# Side-chain changes in a minibinder for a bacterial redox disulfide domain

The target was a bacterial hybrid cluster protein-associated redox disulfide domain-containing protein.

Target sequence: MTQTQITRTTKIEKLIEIKEDAVAFLFEHNIRCIRCGEPIWDTIEEAARKKDYNEAEIDALIVALNELP

Starting binder: SRLVRVLRDVVRGLERLESEEQLERIIRDAERNQRGIGSPYLQWIIDDMDDLYEMMRRRDPEAERYYRMLTRIAERLLGYFERQDQ

Predicted structure:
Amino acid sequence: MTQTQITRTTKIEKLIEIKEDAVAFLFEHNIRCIRCGEPIWDTIEEAARKKDYNEAEIDALIVALNELP
Amino acid sequence: SRLVRVLRDVVRGLERLESEEQLERIIRDAERNQRGIGSPYLQWIIDDMDDLYEMMRRRDPEAERYYRMLTRIAERLLGYFERQDQ
Repeated sequence: MTQTQITRTTKIEKLIEIKEDAVAFLFEHNIRCIRCGEPIWDTIEEAARKKDYNEAEIDALIVALNELP
Repeated sequence: SRLVRVLRDVVRGLERLESEEQLERIIRDAERNQRGIGSPYLQWIIDDMDDLYEMMRRRDPEAERYYRMLTRIAERLLGYFERQDQ
């Protein structure tokens, strides 16, 4: 059994494969899964920083993401 | 729900996508339904499909990767709402 841990450097592209509810979760947190008009493929921390999340808030986000199904 | 049915149609259309003309029809149908639904989730998908359409028209080398991600995002949202929508 493989348990893949989500970290702040996990790519969004990978995250949505690991966690089936991640897309809805990111939407609720105002984080875009892909960028409108530009193909930039962020890590979770990169995407969160663009929405002005500070480092403690990013840490909390990662904890919550790891709890998702 | 109407959102689930529309999302299901969008996902099926994206999975079978062969041309930008097909994508344009998918967008138009989704926009028509969105006027009655008003879902911010559906609006995000519509906006992303608009972006894909423009990438295809300009032959952006990233269009195929964007298409794969968009299709996967739509599939995840569909599954999420299907579980909610009993």

Nothing was measured in a laboratory; every structure and outcome was computed.

## Helix 4 and its surroundings

The first mutant changed the binder's Y to Q at position 66 and I to K at position 73. Both original residues touched target I34, and I73 also met target V23 and C33. The pair greatly weakened predicted binding and was discarded. Q66 only grazed the target, while K73 lay against target V23 and I34, probably an unfavorable place for a charge.

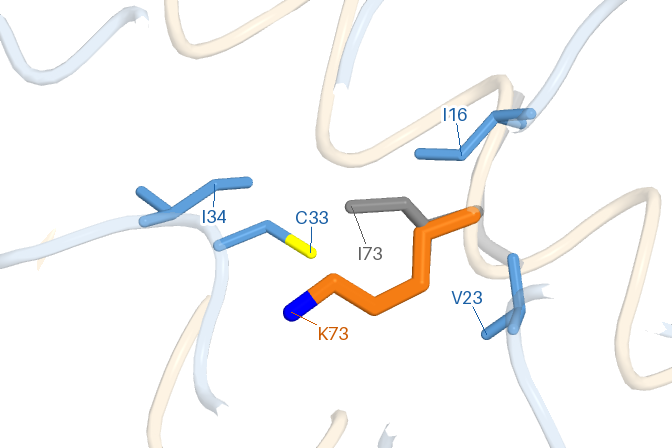
I to K at position 73 beside target V23, C33 and I34, with the old side chain gray, the new one orange and target residues blue. In every panel, a dashed line is a polar contact in that particular model; some don't hold up in repeat predictions, and the text doesn't count them.

Next came M to F at position 55, which had no stable contact, and M to L at position 69, which touched target E13, I16, I34 and W41. The modelled hold was essentially unchanged, and neither mutation was kept. F55 found no partner and L69 lost only target W41, suggesting that this contact was dispensable.

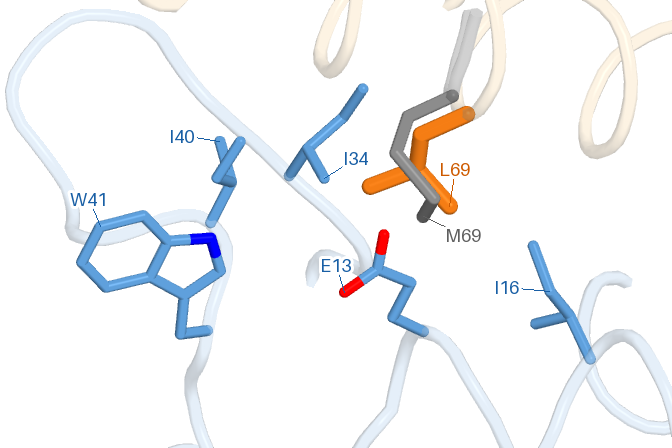
M to L at position 69 near target E13, I16, I34 and W41.

R to W at position 65 was paired with Y to V at position 80. R65 had formed a salt bridge with target E13 and touched W41, while Y80 had rested on target D21 and A24. Predicted recognition deteriorated, and the pair was dropped. W65 hydrogen-bonded to target E13, and V80 kept the tyrosine's partners. The lost charge or the smaller packing surface may have been responsible.

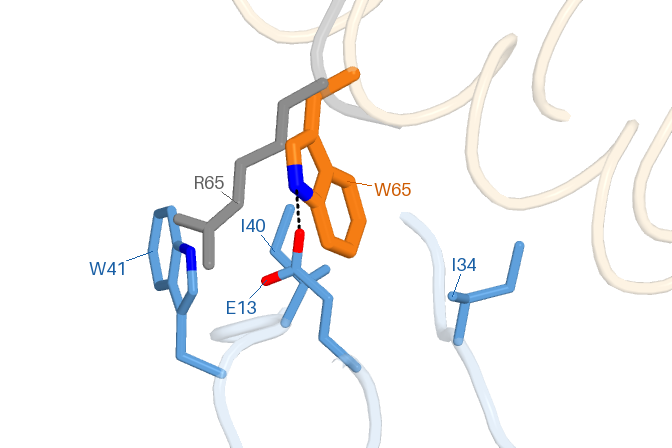
R to W at position 65 near target E13, I40 and W41.

Y to L at position 66 and I to V at position 73 replaced two neighbors of target I34. Binding was predicted to persist much as before, so the starting binder remained the best design so far. L66 touched target I34 and I40, and V73 touched target V23 and I34. Smaller side chains seemed acceptable here when they stayed nonpolar.

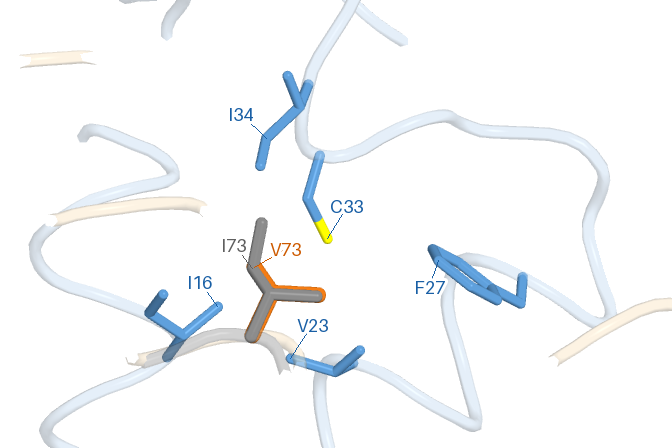
I to V at position 73 near target V23, C33 and I34.

M to R at position 69 and Y to M at position 80 altered residues lying against target I34 and A24, respectively. The computed consequence was a large loss, and both were rejected. No reliable bound arrangement emerged, so contacts could not explain the result, although arginine may have been ill suited to the methionine's largely nonpolar site.

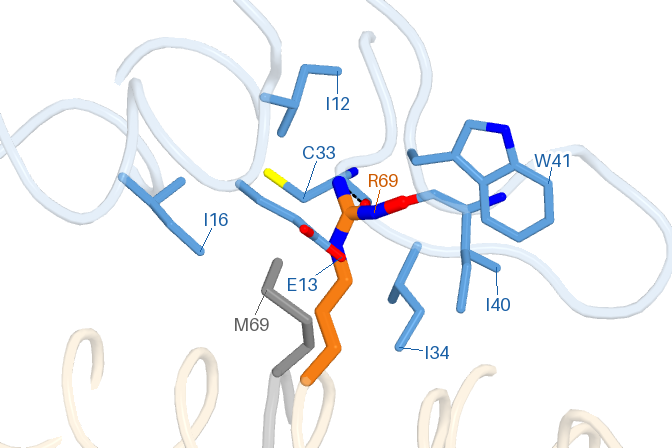
M to R at position 69 with target E13, I16, I34 and W41.

Another mutant combined M to L at position 55, previously without a steady partner, and L to F at position 70, which grazed target I34. It left predicted binding about as it was and was not retained. L55 reached target C36, while F70 still only brushed target I34, suggesting that both positions were peripheral.

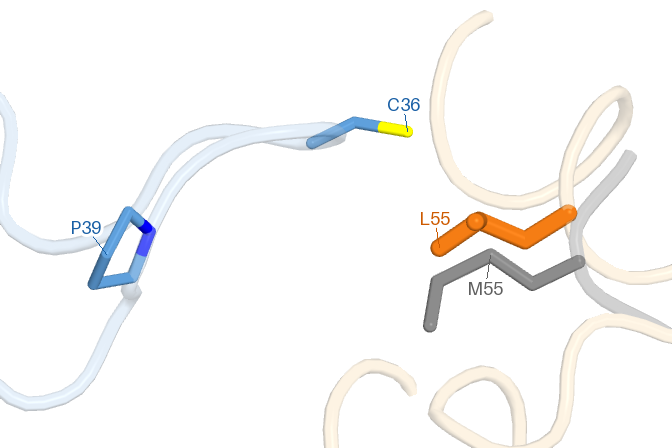
M to L at position 55 near target C36 and P39.

I to V at position 73, beside target V23, returned with R to Q at position 76. R76 had formed a salt bridge with target E17 and hydrogen-bonded to the backbone of target I16 and E17. The modelled hold loosened, and the pair was set aside. Q76 kept the bond to target I16 but lost those to E17. Since V73 had been tolerated earlier, this loss was the likelier cause.

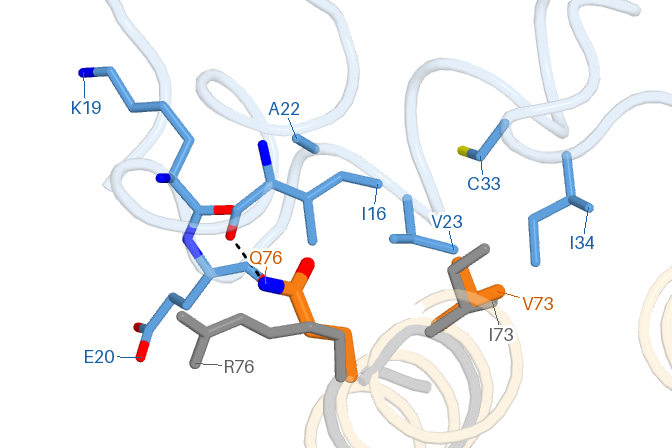
R to Q at position 76 and I to V at position 73 near target I16, E20, V23 and I34.

## Helix 3 and outlying positions

In binder helix 3, W to Y at position 44 accompanied D to H at position 51. W44 had lain against target F27 and R32, and D51 against target C36. Predicted recognition improved, making this the best design so far. Both replacements preserved that packing and added hydrogen bonds to the target backbone, Y44 at C33 and H51 at G37. Either could have helped by satisfying polar groups in the target loop.

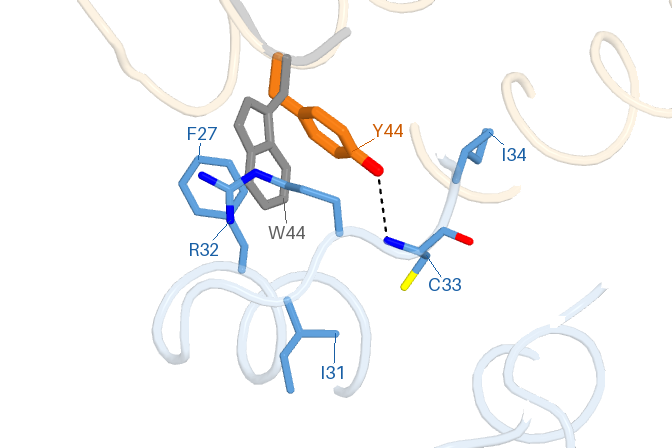
W to Y at position 44 near target F27, R32 and C33.

On this background, E to R at position 24, in helix 2, and D to E at position 85, near the end of helix 4, replaced residues without stable target contacts. Binding was expected to stay about the same, and neither was kept. The new residues also lacked partners, which probably explained the indifference.

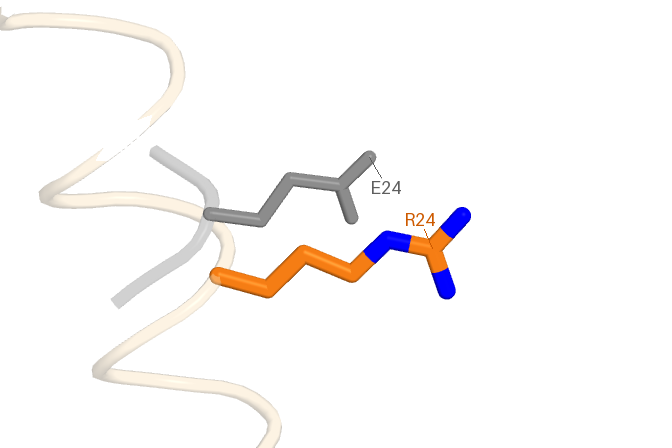
E to R at binder position 24, with no target residue close enough to draw.

Y to N at position 41 came with L to W at position 70. Y41 had touched target F27 and hydrogen-bonded to E28, while L70 met target I34. The predicted result for complex formation was a large loss, and the mutant was discarded. N41 and W70 kept those packing partners, but the bond to target E28 vanished, as did that from binder Y44 to the target backbone. Asparagine may have been too short, or tryptophan bulky enough to shift the binder.

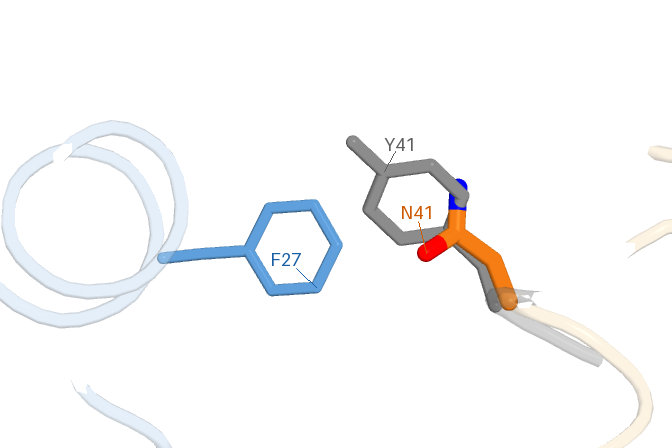
Y to N at position 41 near target F27, with the old binder laid onto the new pose.

## Both helices around target I34

D to V at position 48 replaced a residue that only skimmed target I34, and I to V at position 73 shortened one touching target V23, C33 and I34. Together they strengthened predicted binding, and both joined the best design so far. V48 settled against target I34, V73 gave up target C33, and binder Y66 gained a hydrogen bond to the backbone of target R35. Exchanging a carboxylate for a nonpolar group beside an isoleucine plausibly helped, though neither mutation was tested alone.

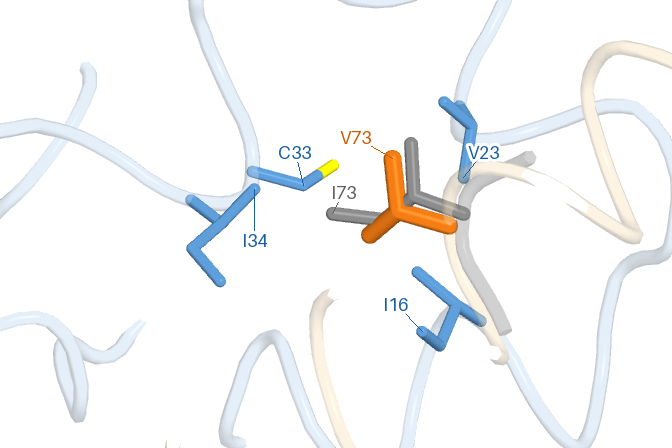
I to V at position 73 beside target I16, V23, C33 and I34.

Y to F at position 66 was then combined with V to Y at position 73. Y66 had contacted target I34, R35 and I40, and V73 target V23 and I34. The modelled hold loosened sharply, and neither was retained. F66 lacked the hydroxyl for the backbone bond, Y73 kept the valine's partners, and binder R76 lost its salt bridge. Either the missing hydroxyl or crowding by the new ring could have contributed.

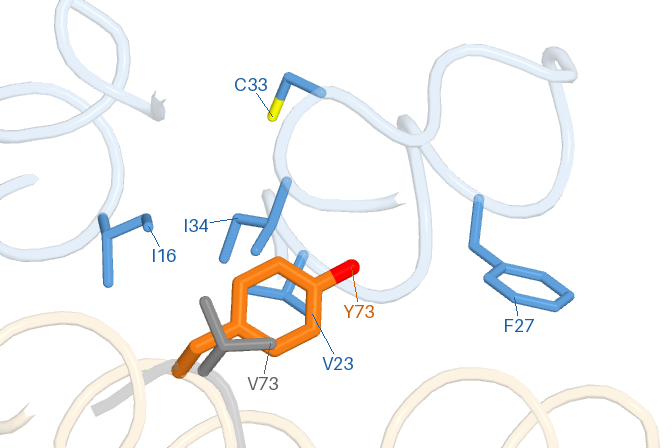
V to Y at position 73 near target V23, F27 and I34.

Y to V at position 44 was tried with L to F at position 70. Y44 had touched target F27, R32 and I34, its hydrogen bond now going to the I34 backbone, while L70 grazed target I34. Predicted recognition deteriorated greatly, and the pair was rejected. V44 reached only target F27, and F70 rested on target I34. Because F70 had been tolerated before, the lost reach at position 44 was the likelier explanation.

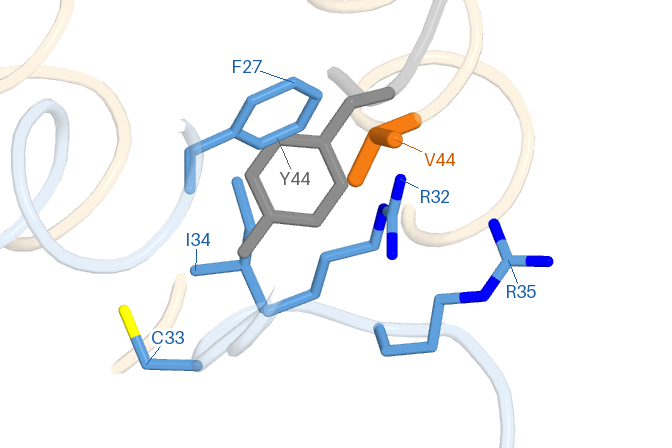
Y to V at position 44 near target F27, R32 and I34.

## The acidic edge and the adjoining core

R to T at position 72 and R to L at position 76 replaced arginines that each formed a salt bridge with target E17. Binding was predicted to weaken, so the arginines stayed. T72 touched target I16, and L76 met target I16, E20 and V23. This packing apparently could not make up for the lost charge pairing and backbone hydrogen bond.

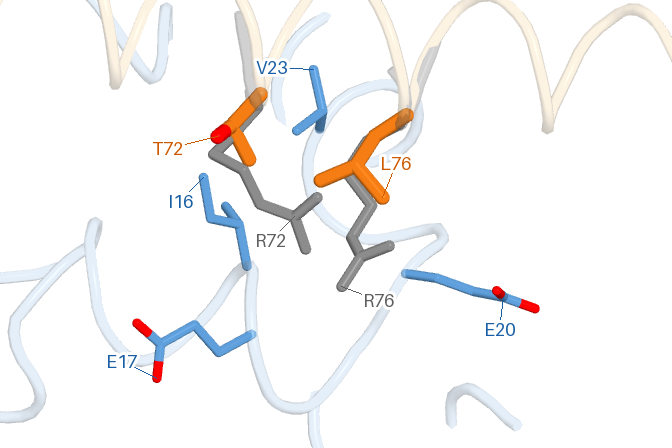
R to L at position 76 and R to T at position 72 near target I16, E17, E20 and V23.

Y to L at position 44, which spanned target F27, R32 and I34, accompanied D to V at position 47, which brushed target C36. The computed consequence was a large loss, and neither was kept. V47 rested on target C36, but L44 retained only target F27, and binder R76 lost its salt bridge. Like valine, leucine probably lacked the reach and hydrogen bonding to engage the loop.

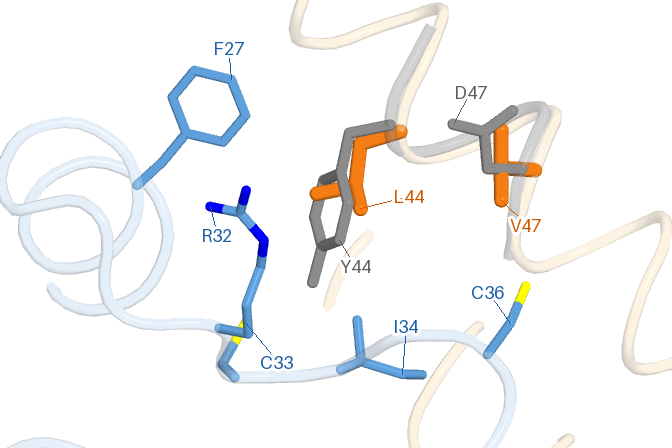
Y to L at position 44 and D to V at position 47 near target F27, R32, I34 and C36.

M to I at position 69 was paired with V to Y at position 73. M69 had nestled among target I12, E13, I16, C33, I34 and W41, with V73 against target V23 and I34. The pair greatly weakened predicted binding and was dropped. I69 touched only target E13, I34 and I40, Y73 added target C33, and binder Y66 lost its backbone bond. Both mutants containing Y73 fared poorly, consistent with crowding, although neither isolated it.

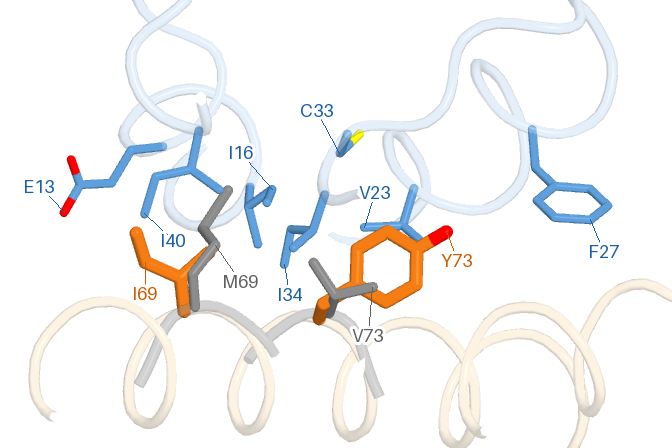
M to I at position 69 and V to Y at position 73 near target E13, V23, C33 and I34.

## The interface as a whole

The best design overall carried W to Y at position 44, D to V at position 48, D to H at position 51 and I to V at position 73. Its interface was modelled with confidence, and its predicted binding was far better than that of the starting binder.

Final binder: SRLVRVLRDVVRGLERLESEEQLERIIRDAERNQRGIGSPYLQYIIDVMDHLYEMMRRRDPEAERYYRMLTRVAERLLGYFERQDQ

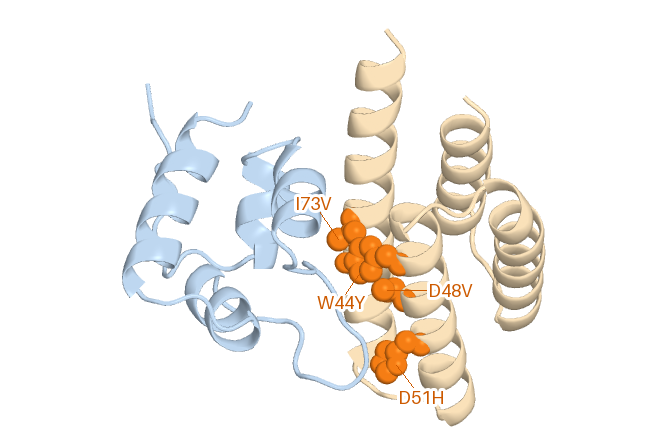
The final complex, with the target pale blue, the binder pale orange and side chains that differ from the start as orange spheres.

The predictions favored a nonpolar enclosure for target I34, built from binder Y44, V48, Y66, M69 and V73. Position 44 did best with an aromatic ring able to hydrogen-bond to the target loop, and position 73 with compact valine or isoleucine. Leucine was tolerated at positions 66 and 69 in the starting binder.

Around this core, the favored design placed Y41 against target F27 and E28, H51 against target C36, and L77 and Y80 against target A24. Binder arginines at positions 65, 72, 76 and 83 paired with the acidic target residues E13, E17, E20 and D21. Although mutations were always tested in pairs, the predictions argued against positive charge at positions 69 and 73, a large ring at 73, aliphatic residues at 44, and giving up the salt bridges to target E13 and E17.